Interviewer: The target is a helix-hairpin-helix domain-containing protein from Gammaproteobacteria: MTLSLGALAATVNINAADAETLSKELKGIGPVKAAAIVEYRKHHGAFSSPDQLTQVEGIGVKLLELNRARIVVREQE

The starting antibody Fv, with heavy (HC) and light (LC) chains each numbered sequentially, is: VH: EVQLVESGGGLVQPGGSLRLSCAASGFTLEDSIIHWVRQAPGKGLEWVGLILPRYGRPIYDPKFQDRATISADNSKNTAYLQMNSLRAEDTAVYYCARDSYLDIYYWGQGTLVTVSS VL: DIQMTQSPSSLSASVGDRVTITCRASRDIDDDLNWYQQKPGKAPKVLIYYADKLAEGVPSRFSGSGSGTDYTLTISSLQPEDFATYYCLQDFNNDDTFGQGTKVEIK

This is the structural model for those sequences.
């Protein structure tokens, strides 16, 4: 499926979503990279900003910027 | 009918500058990533950098960071590469290319920049 | 900084031959590797993306394989129009890198 960045308004919380949801909602992030996101936050703590996503292996600034509008990091108490 | 057309190449003296244009048609520039890639005569492909036109955010290979500026004008559906302090080794065909994230799959025809006195 | 070592730098082959070109990355790039074909005087075009996925309109004689650090482009039966230079591109992080290229000469 090809989607323009302007057509996607839905957001995903990268501190809460499971790997299946991450891979479904984030462009260019398949099961391997989605699992890496979950593993990263498990070992390093919650992401404090979307920019920290580039610390995850296989996710660089290109992937971050393509998905930035889809990403939130807020946690619910 | 996706097309990318580079322009602005030509002969430049060492120490000079050049501004290349990448005019896009058949798609909205803001919905893509645009790369600049160059190829010196008889040599391989060399990535210069990219821009995310929606955010006006360029990313460069470190070799070019201090001399290159990549920008976009979304109202003209056009991306740009400015290069300063040109040297003979900057002689190359310069391509722009559209990236749908997983691969670079639409390339322009390229524009030749020759740096010579 | 991920280095890509492409081999061979050139080869000669006959129409109908099976041709194999390899790229080795300096680290595991998790299948984030593309293959491009460039004919003289033309812009490159994509053949294979994500290591083994055939781009639309590309003949099925082209295939990609490999994982981790080692990747291969195969042309199962070389045709006259396959005379070109082939490049791999890694797209793992925020620093894209092309291999040096492999020039395929027909006879």
């Amino acid at each position: 499926m090809t989607l323009s960045l302007g057509a996607l308004a839905a957001t995903v919380n990268i501190n809460a979503a499971d790997a299946e949801t991450l891979s479904k909602e984030l462009k260019g992030i398949g099961p391997v990279k989605a699992a890496a996101i979950v593993e990263y936050r498990k070992h390093h703590g919650a992401f404090s900003s979307p920019d920290q996503l580039t610390q995850v292996e296989g996710i660089g600034v290109k992937l971050l910027e393509l998905n930035r509008a889809r990403i939130v990091v807020r946690e619910q108490e | 009918e996706v097309q990318l057309v580079e322009s602005g190449g030509g002969l430049v003296q060492p120490g000079g500058s050049l501004r290349l244009s990448c005019a896009a048609s058949g798609f909205t520039l803001e919905d893509s990533i645009i790369h600049w890639v160059r190829q010196a005569p008889g040599k391989g492909l060399e990535w210069v950098g990219l821009i995310l036109p929606r955010y006006g955010r360029p990313i460069y290979d470190p070799k070019f960071q201090d001399r290159a500026t990549i920008s976009a004008d979304n109202s003209k559906n056009t991306a740009y590469l400015q290069m300063n302090s040109l040297r003979a080794e900057d002689t190359a065909v310069y391509y722009c290319a559209r990236d749908s994230y997983l691969d670079i799959y639409y390339w322009g025809q390229g524009t030749l920049v020759t740096v010579s006195s | 900084d991920i280095q890509m070592t492409q081999s061979p730098s050139s080869l000669s082959a006959s129409v109908g031959d099976r041709v194999t070109i390899t790229c080795r990355a300096s680290r595991d790039i998790d299948d984030d590797l593309n293959w491009y074909q460039q004919k003289p005087g033309k812009a490159p075009k994509v053949l294979i993306y994500y290591a083994d996925k055939l781009a639309e309109g590309v003949p099925s004689r082209f295939s990609g394989s490999g994982s981790g650090t080692d990747y291969t482009l195969t042309i199962s039966s070389l045709q006259p129009e396959d005379f070109a230079t082939y490049y791999c591109l890694q797209d793992f992080n925020n620093d894209d890198t092309f291999g040096q290229g492999t020039k395929v000469e027909i006879k």

Designer: All structures and outcomes here are computed predictions, plausible but unconfirmed by measurement.

Interviewer: What does Y to R at position 55, in HC CDR-H2, do?

Designer: Predicted affinity stays about the same, so the start remains the running best. The starting antibody has no reliable placement on the target. In the mutant, HC R55 forms a salt bridge with target E65 but lies near target R68, so attraction and repulsion may cancel.

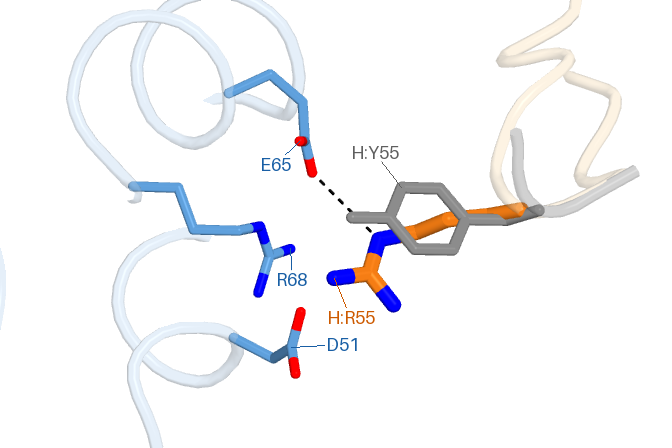
HC Y to R at position 55 with target D51, E65 and R68, the old binder overlaid on the new pose (old side chain gray, new orange, target blue). The close-ups each come from a single predicted structure, whose polar contacts are dashed; the text follows the consensus of the predictions, so the two can differ.

Interviewer: And D to V at position 31, in HC CDR-H1?

Designer: It scores level with the start. A hydrophobic side chain replaces an acid, but the binding arrangement is uncertain with either.

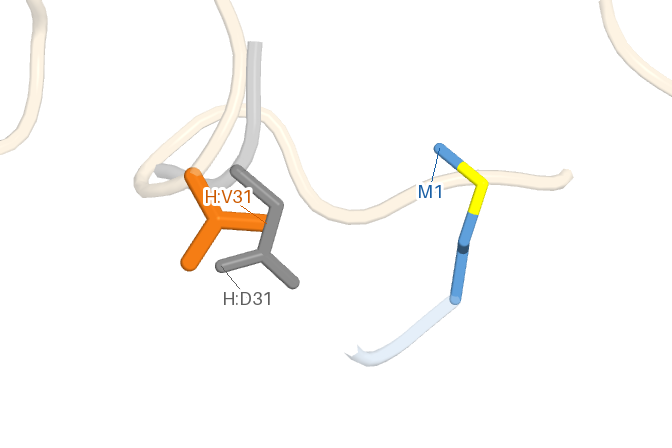
HC D to V at position 31, with target M1.

Interviewer: What about D to Q at position 32, in LC CDR-L1?

Designer: Predicted affinity is essentially unchanged. The neutral amide of LC Q32 only grazes target G28 and K33, apparently too lightly to matter, so the aspartate stays.

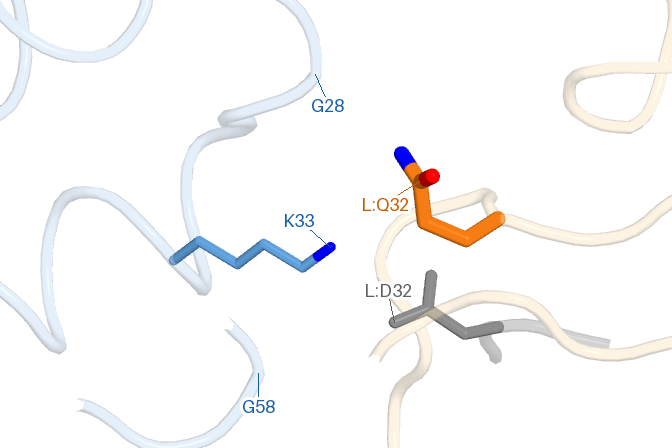
LC D to Q at position 32, with target G28, K33 and G58.

Interviewer: How does D to Y at position 91, in LC CDR-L3, fare?

Designer: Predicted affinity decreases, and the mutation is dropped. An aromatic ring replaces a charge, but neither version docks convincingly, so contacts cannot explain the decline.

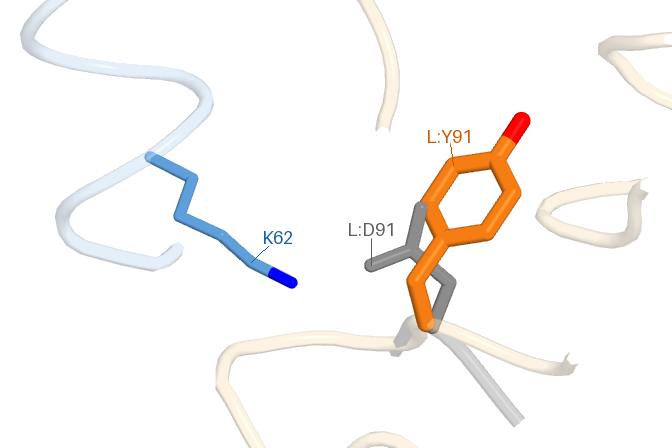
LC D to Y at position 91, with target K62.

Interviewer: What follows from S to K at position 100, in HC CDR-H3?

Designer: The mutant roughly ties with the start and is set aside. Adding a long, positive side chain leaves the antibody's placement unresolved.

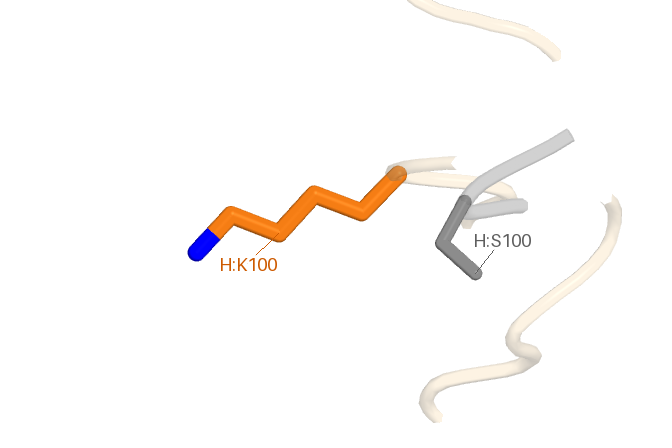
HC S to K at position 100, with no target residue close enough to draw.

Interviewer: And D to E at position 31 of HC?

Designer: Predicted affinity hardly moves. Glutamate carries the same charge one carbon farther out, and no dependable interface emerges.

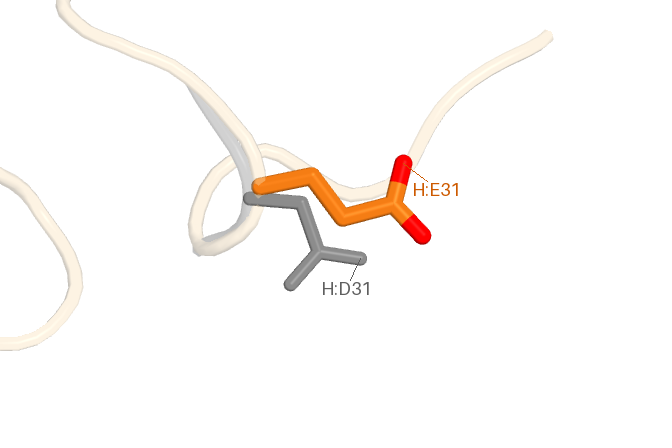
HC D to E at position 31, with the old binder overlaid on the new pose.

Interviewer: What about D to T at position 31 of HC?

Designer: It also scores alongside the start, which remains the running best. Docking is still uncertain, and hydrophobic, acidic and small polar replacements here have all made little difference.

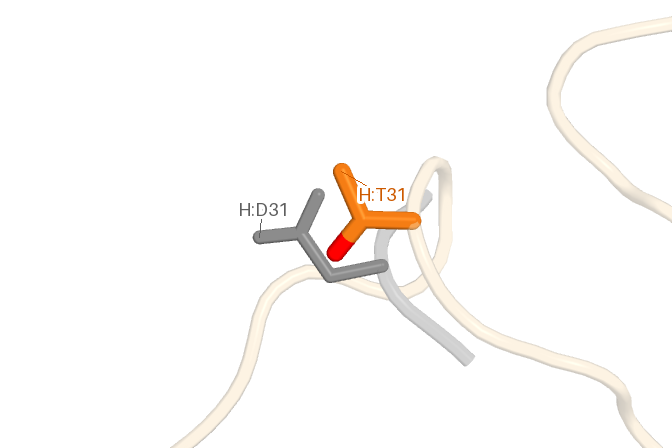
HC D to T at position 31, with no target residue in range.

Interviewer: What happens with N to G at position 93, in LC CDR-L3?

Designer: Predicted affinity increases, making this mutant the running best. The previously unsettled antibody now has a defined placement, with a hydrogen bond between the backbones of LC G93 and target G58. Glycine has no side chain and tolerates unusual backbone angles, which probably lets the two loops approach closely.

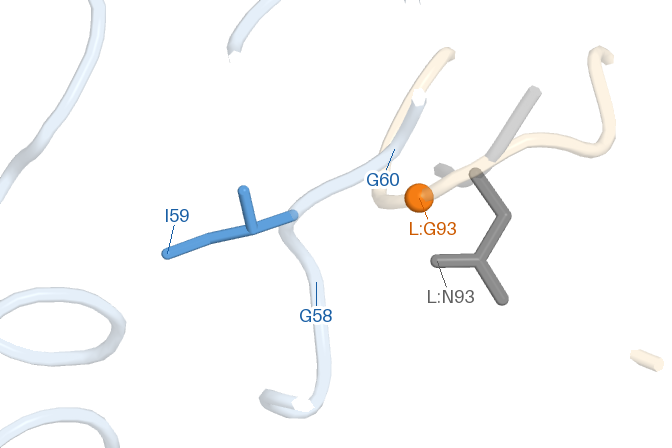
LC N to G at position 93, with target G58, I59 and G60.

Interviewer: With that glycine carried forward, what does D to E at position 30, in LC CDR-L1, do?

Designer: Predicted affinity is far lower. LC D30 nestles against target G30, V32 and K33, hydrogen bonds to their backbone and forms a salt bridge with that lysine. Here a target loop enters a helix, where exposed backbone NH groups typically welcome a carboxylate. The mutant loses its defined placement, suggesting that glutamate is too long despite its matching charge.

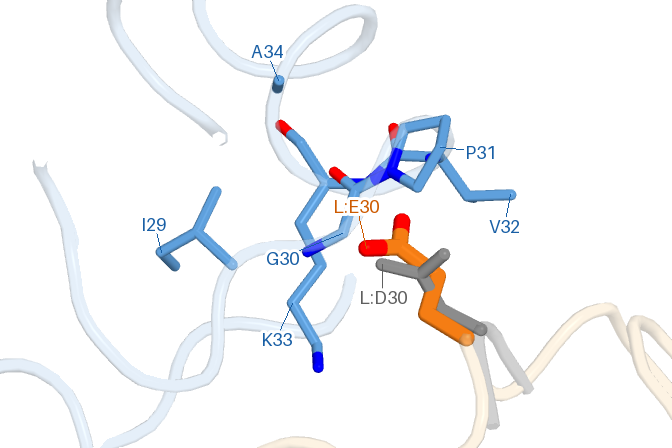
LC D to E at position 30, overlaid on the earlier pose, with target I29 through A34.

Interviewer: And F to T at position 92, in LC CDR-L3?

Designer: That scores below the running best. The ring of LC F92 rests against target K33, E57 and G58, whereas with threonine the docking becomes uncertain. A small polar side chain probably cannot cover the same surface.

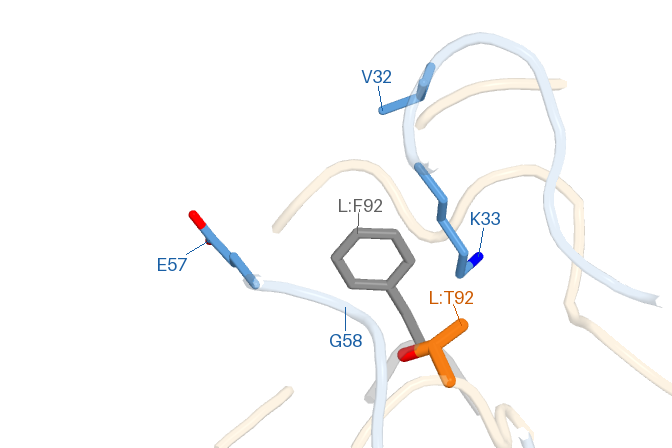
LC F to T at position 92, with target V32, K33, E57 and G58.

Interviewer: How about D to S at position 30 of LC?

Designer: It is far inferior by the score, and no reliable arrangement remains. Serine can form hydrogen bonds but cannot replace the salt bridge to target K33. Together with the glutamate mutant, this suggests that the site needs both the charge and the length of aspartate.

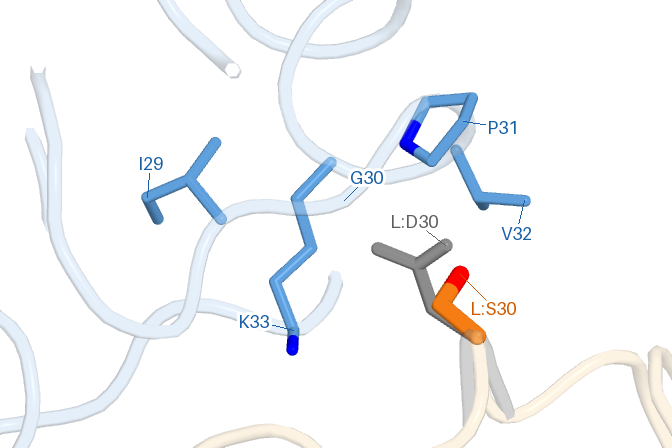
LC D to S at position 30, overlaid on the earlier pose, with target I29 through K33.

Interviewer: What comes of L to D at position 52, in HC CDR-H2?

Designer: Predicted affinity decreases sharply. HC L52 makes hydrophobic contact with V61 on a target helix, while the mutant cannot be placed with confidence. Burying a charge against valine would likely cost aspartate its surrounding water and offer nothing in return.

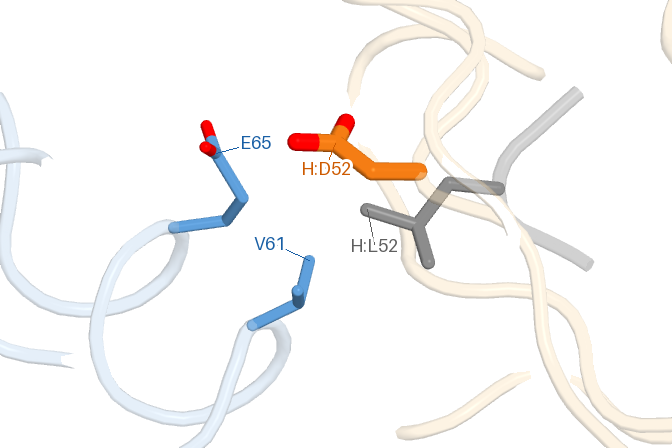
HC L to D at position 52, with target V61 and E65.

Interviewer: And Y to F at position 55 of HC?

Designer: Predicted affinity is lower, so tyrosine stays. Both rings lie against target E65, but phenylalanine lacks the hydroxyl that hydrogen bonds to it. That loss seems to outweigh a new contact between LC D28 and target V32.

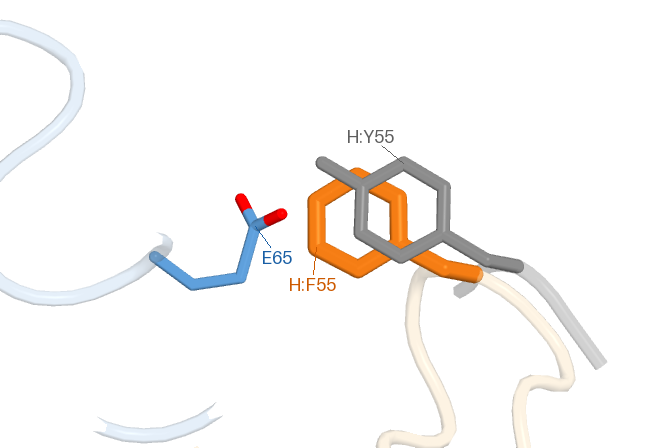
HC Y to F at position 55, with target E65.

Interviewer: What does S to E at position 100 of HC do?

Designer: This mutant scores above the running best and takes its place. Neither serine nor glutamate touches the target consistently, though HC L52 gains contact with target E65. The effect may be indirect, through loop shape or overall charge, but the contacts do not settle it.

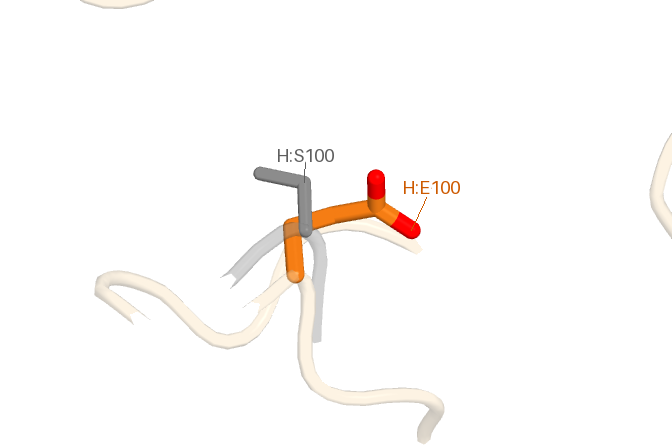
HC S to E at position 100, with no target residue near enough to show.

Interviewer: With LC G93 and HC E100 in place, what about D to Y at position 91 of LC?

Designer: Predicted affinity is far higher, and the mutation is kept. LC D91 forms a salt bridge with target K62, whereas tyrosine makes no lasting target contact. That lysine changes partners: it also leaves HC D99, lies against HC H35 and HC D103, and forms a salt bridge with the latter. HC Y101 meanwhile loses contact with target E65.

The gain may come from better seating of target K62. The same mutation lowers predicted affinity in the starting antibody, so its benefit appears to depend on one or both of the intervening mutations.

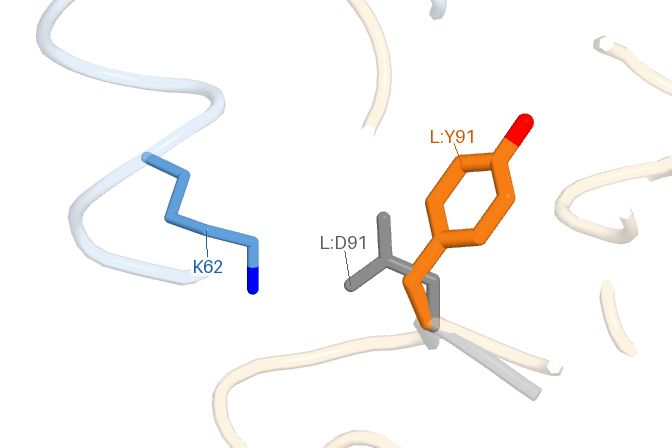
LC D to Y at position 91, with target K62.

Interviewer: Which design is best overall?

Designer: The one combining LC N to G at position 93, HC S to E at position 100 and LC D to Y at position 91. Its predicted affinity is far higher than the start's, and its interface is modelled with confidence.

Its sequence is: VH: EVQLVESGGGLVQPGGSLRLSCAASGFTLEDSIIHWVRQAPGKGLEWVGLILPRYGRPIYDPKFQDRATISADNSKNTAYLQMNSLRAEDTAVYYCARDEYLDIYYWGQGTLVTVSS VL: DIQMTQSPSSLSASVGDRVTITCRASRDIDDDLNWYQQKPGKAPKVLIYYADKLAEGVPSRFSGSGSGTDYTLTISSLQPEDFATYYCLQYFGNDDTFGQGTKVEIK

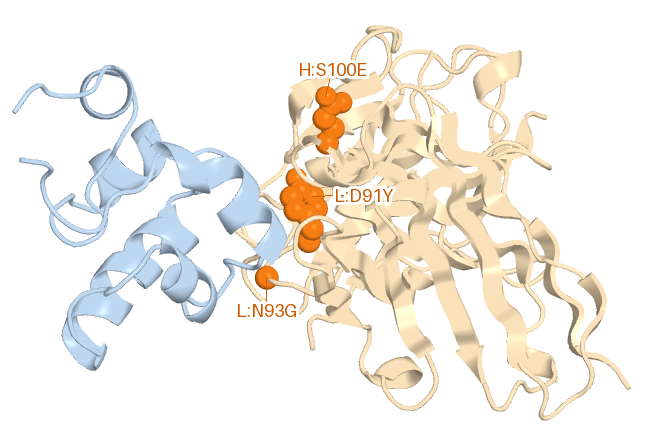
The whole final complex, with the target pale blue, the binder pale orange and side chains that differ from the start as orange spheres.

Interviewer: What does this target want from a binder?

Designer: The predictions favor a close fit to its exposed backbone: aspartate at LC 30 against target G30, V32 and K33, and glycine at LC 93 against target G58, with an aromatic ring next door at LC 92. Along the target helix bearing V61 and E65, they favor a hydrophobic side chain at HC 52 and a hydrogen-bonding tyrosine at HC 55.

Target K62 sits among HC I33, H35 and L50, with salt bridges to HC D103 and LC D96, while HC Y101 and L102 cover target L66, though no mutant tests these binder positions. With LC G93 and HC E100 present, tyrosine is favored over aspartate at LC 91, even at the cost of a salt bridge.

The predictions argue against lengthening or neutralizing LC D30, shrinking LC F92, putting an acid at HC 52 or removing the hydroxyl of HC Y55.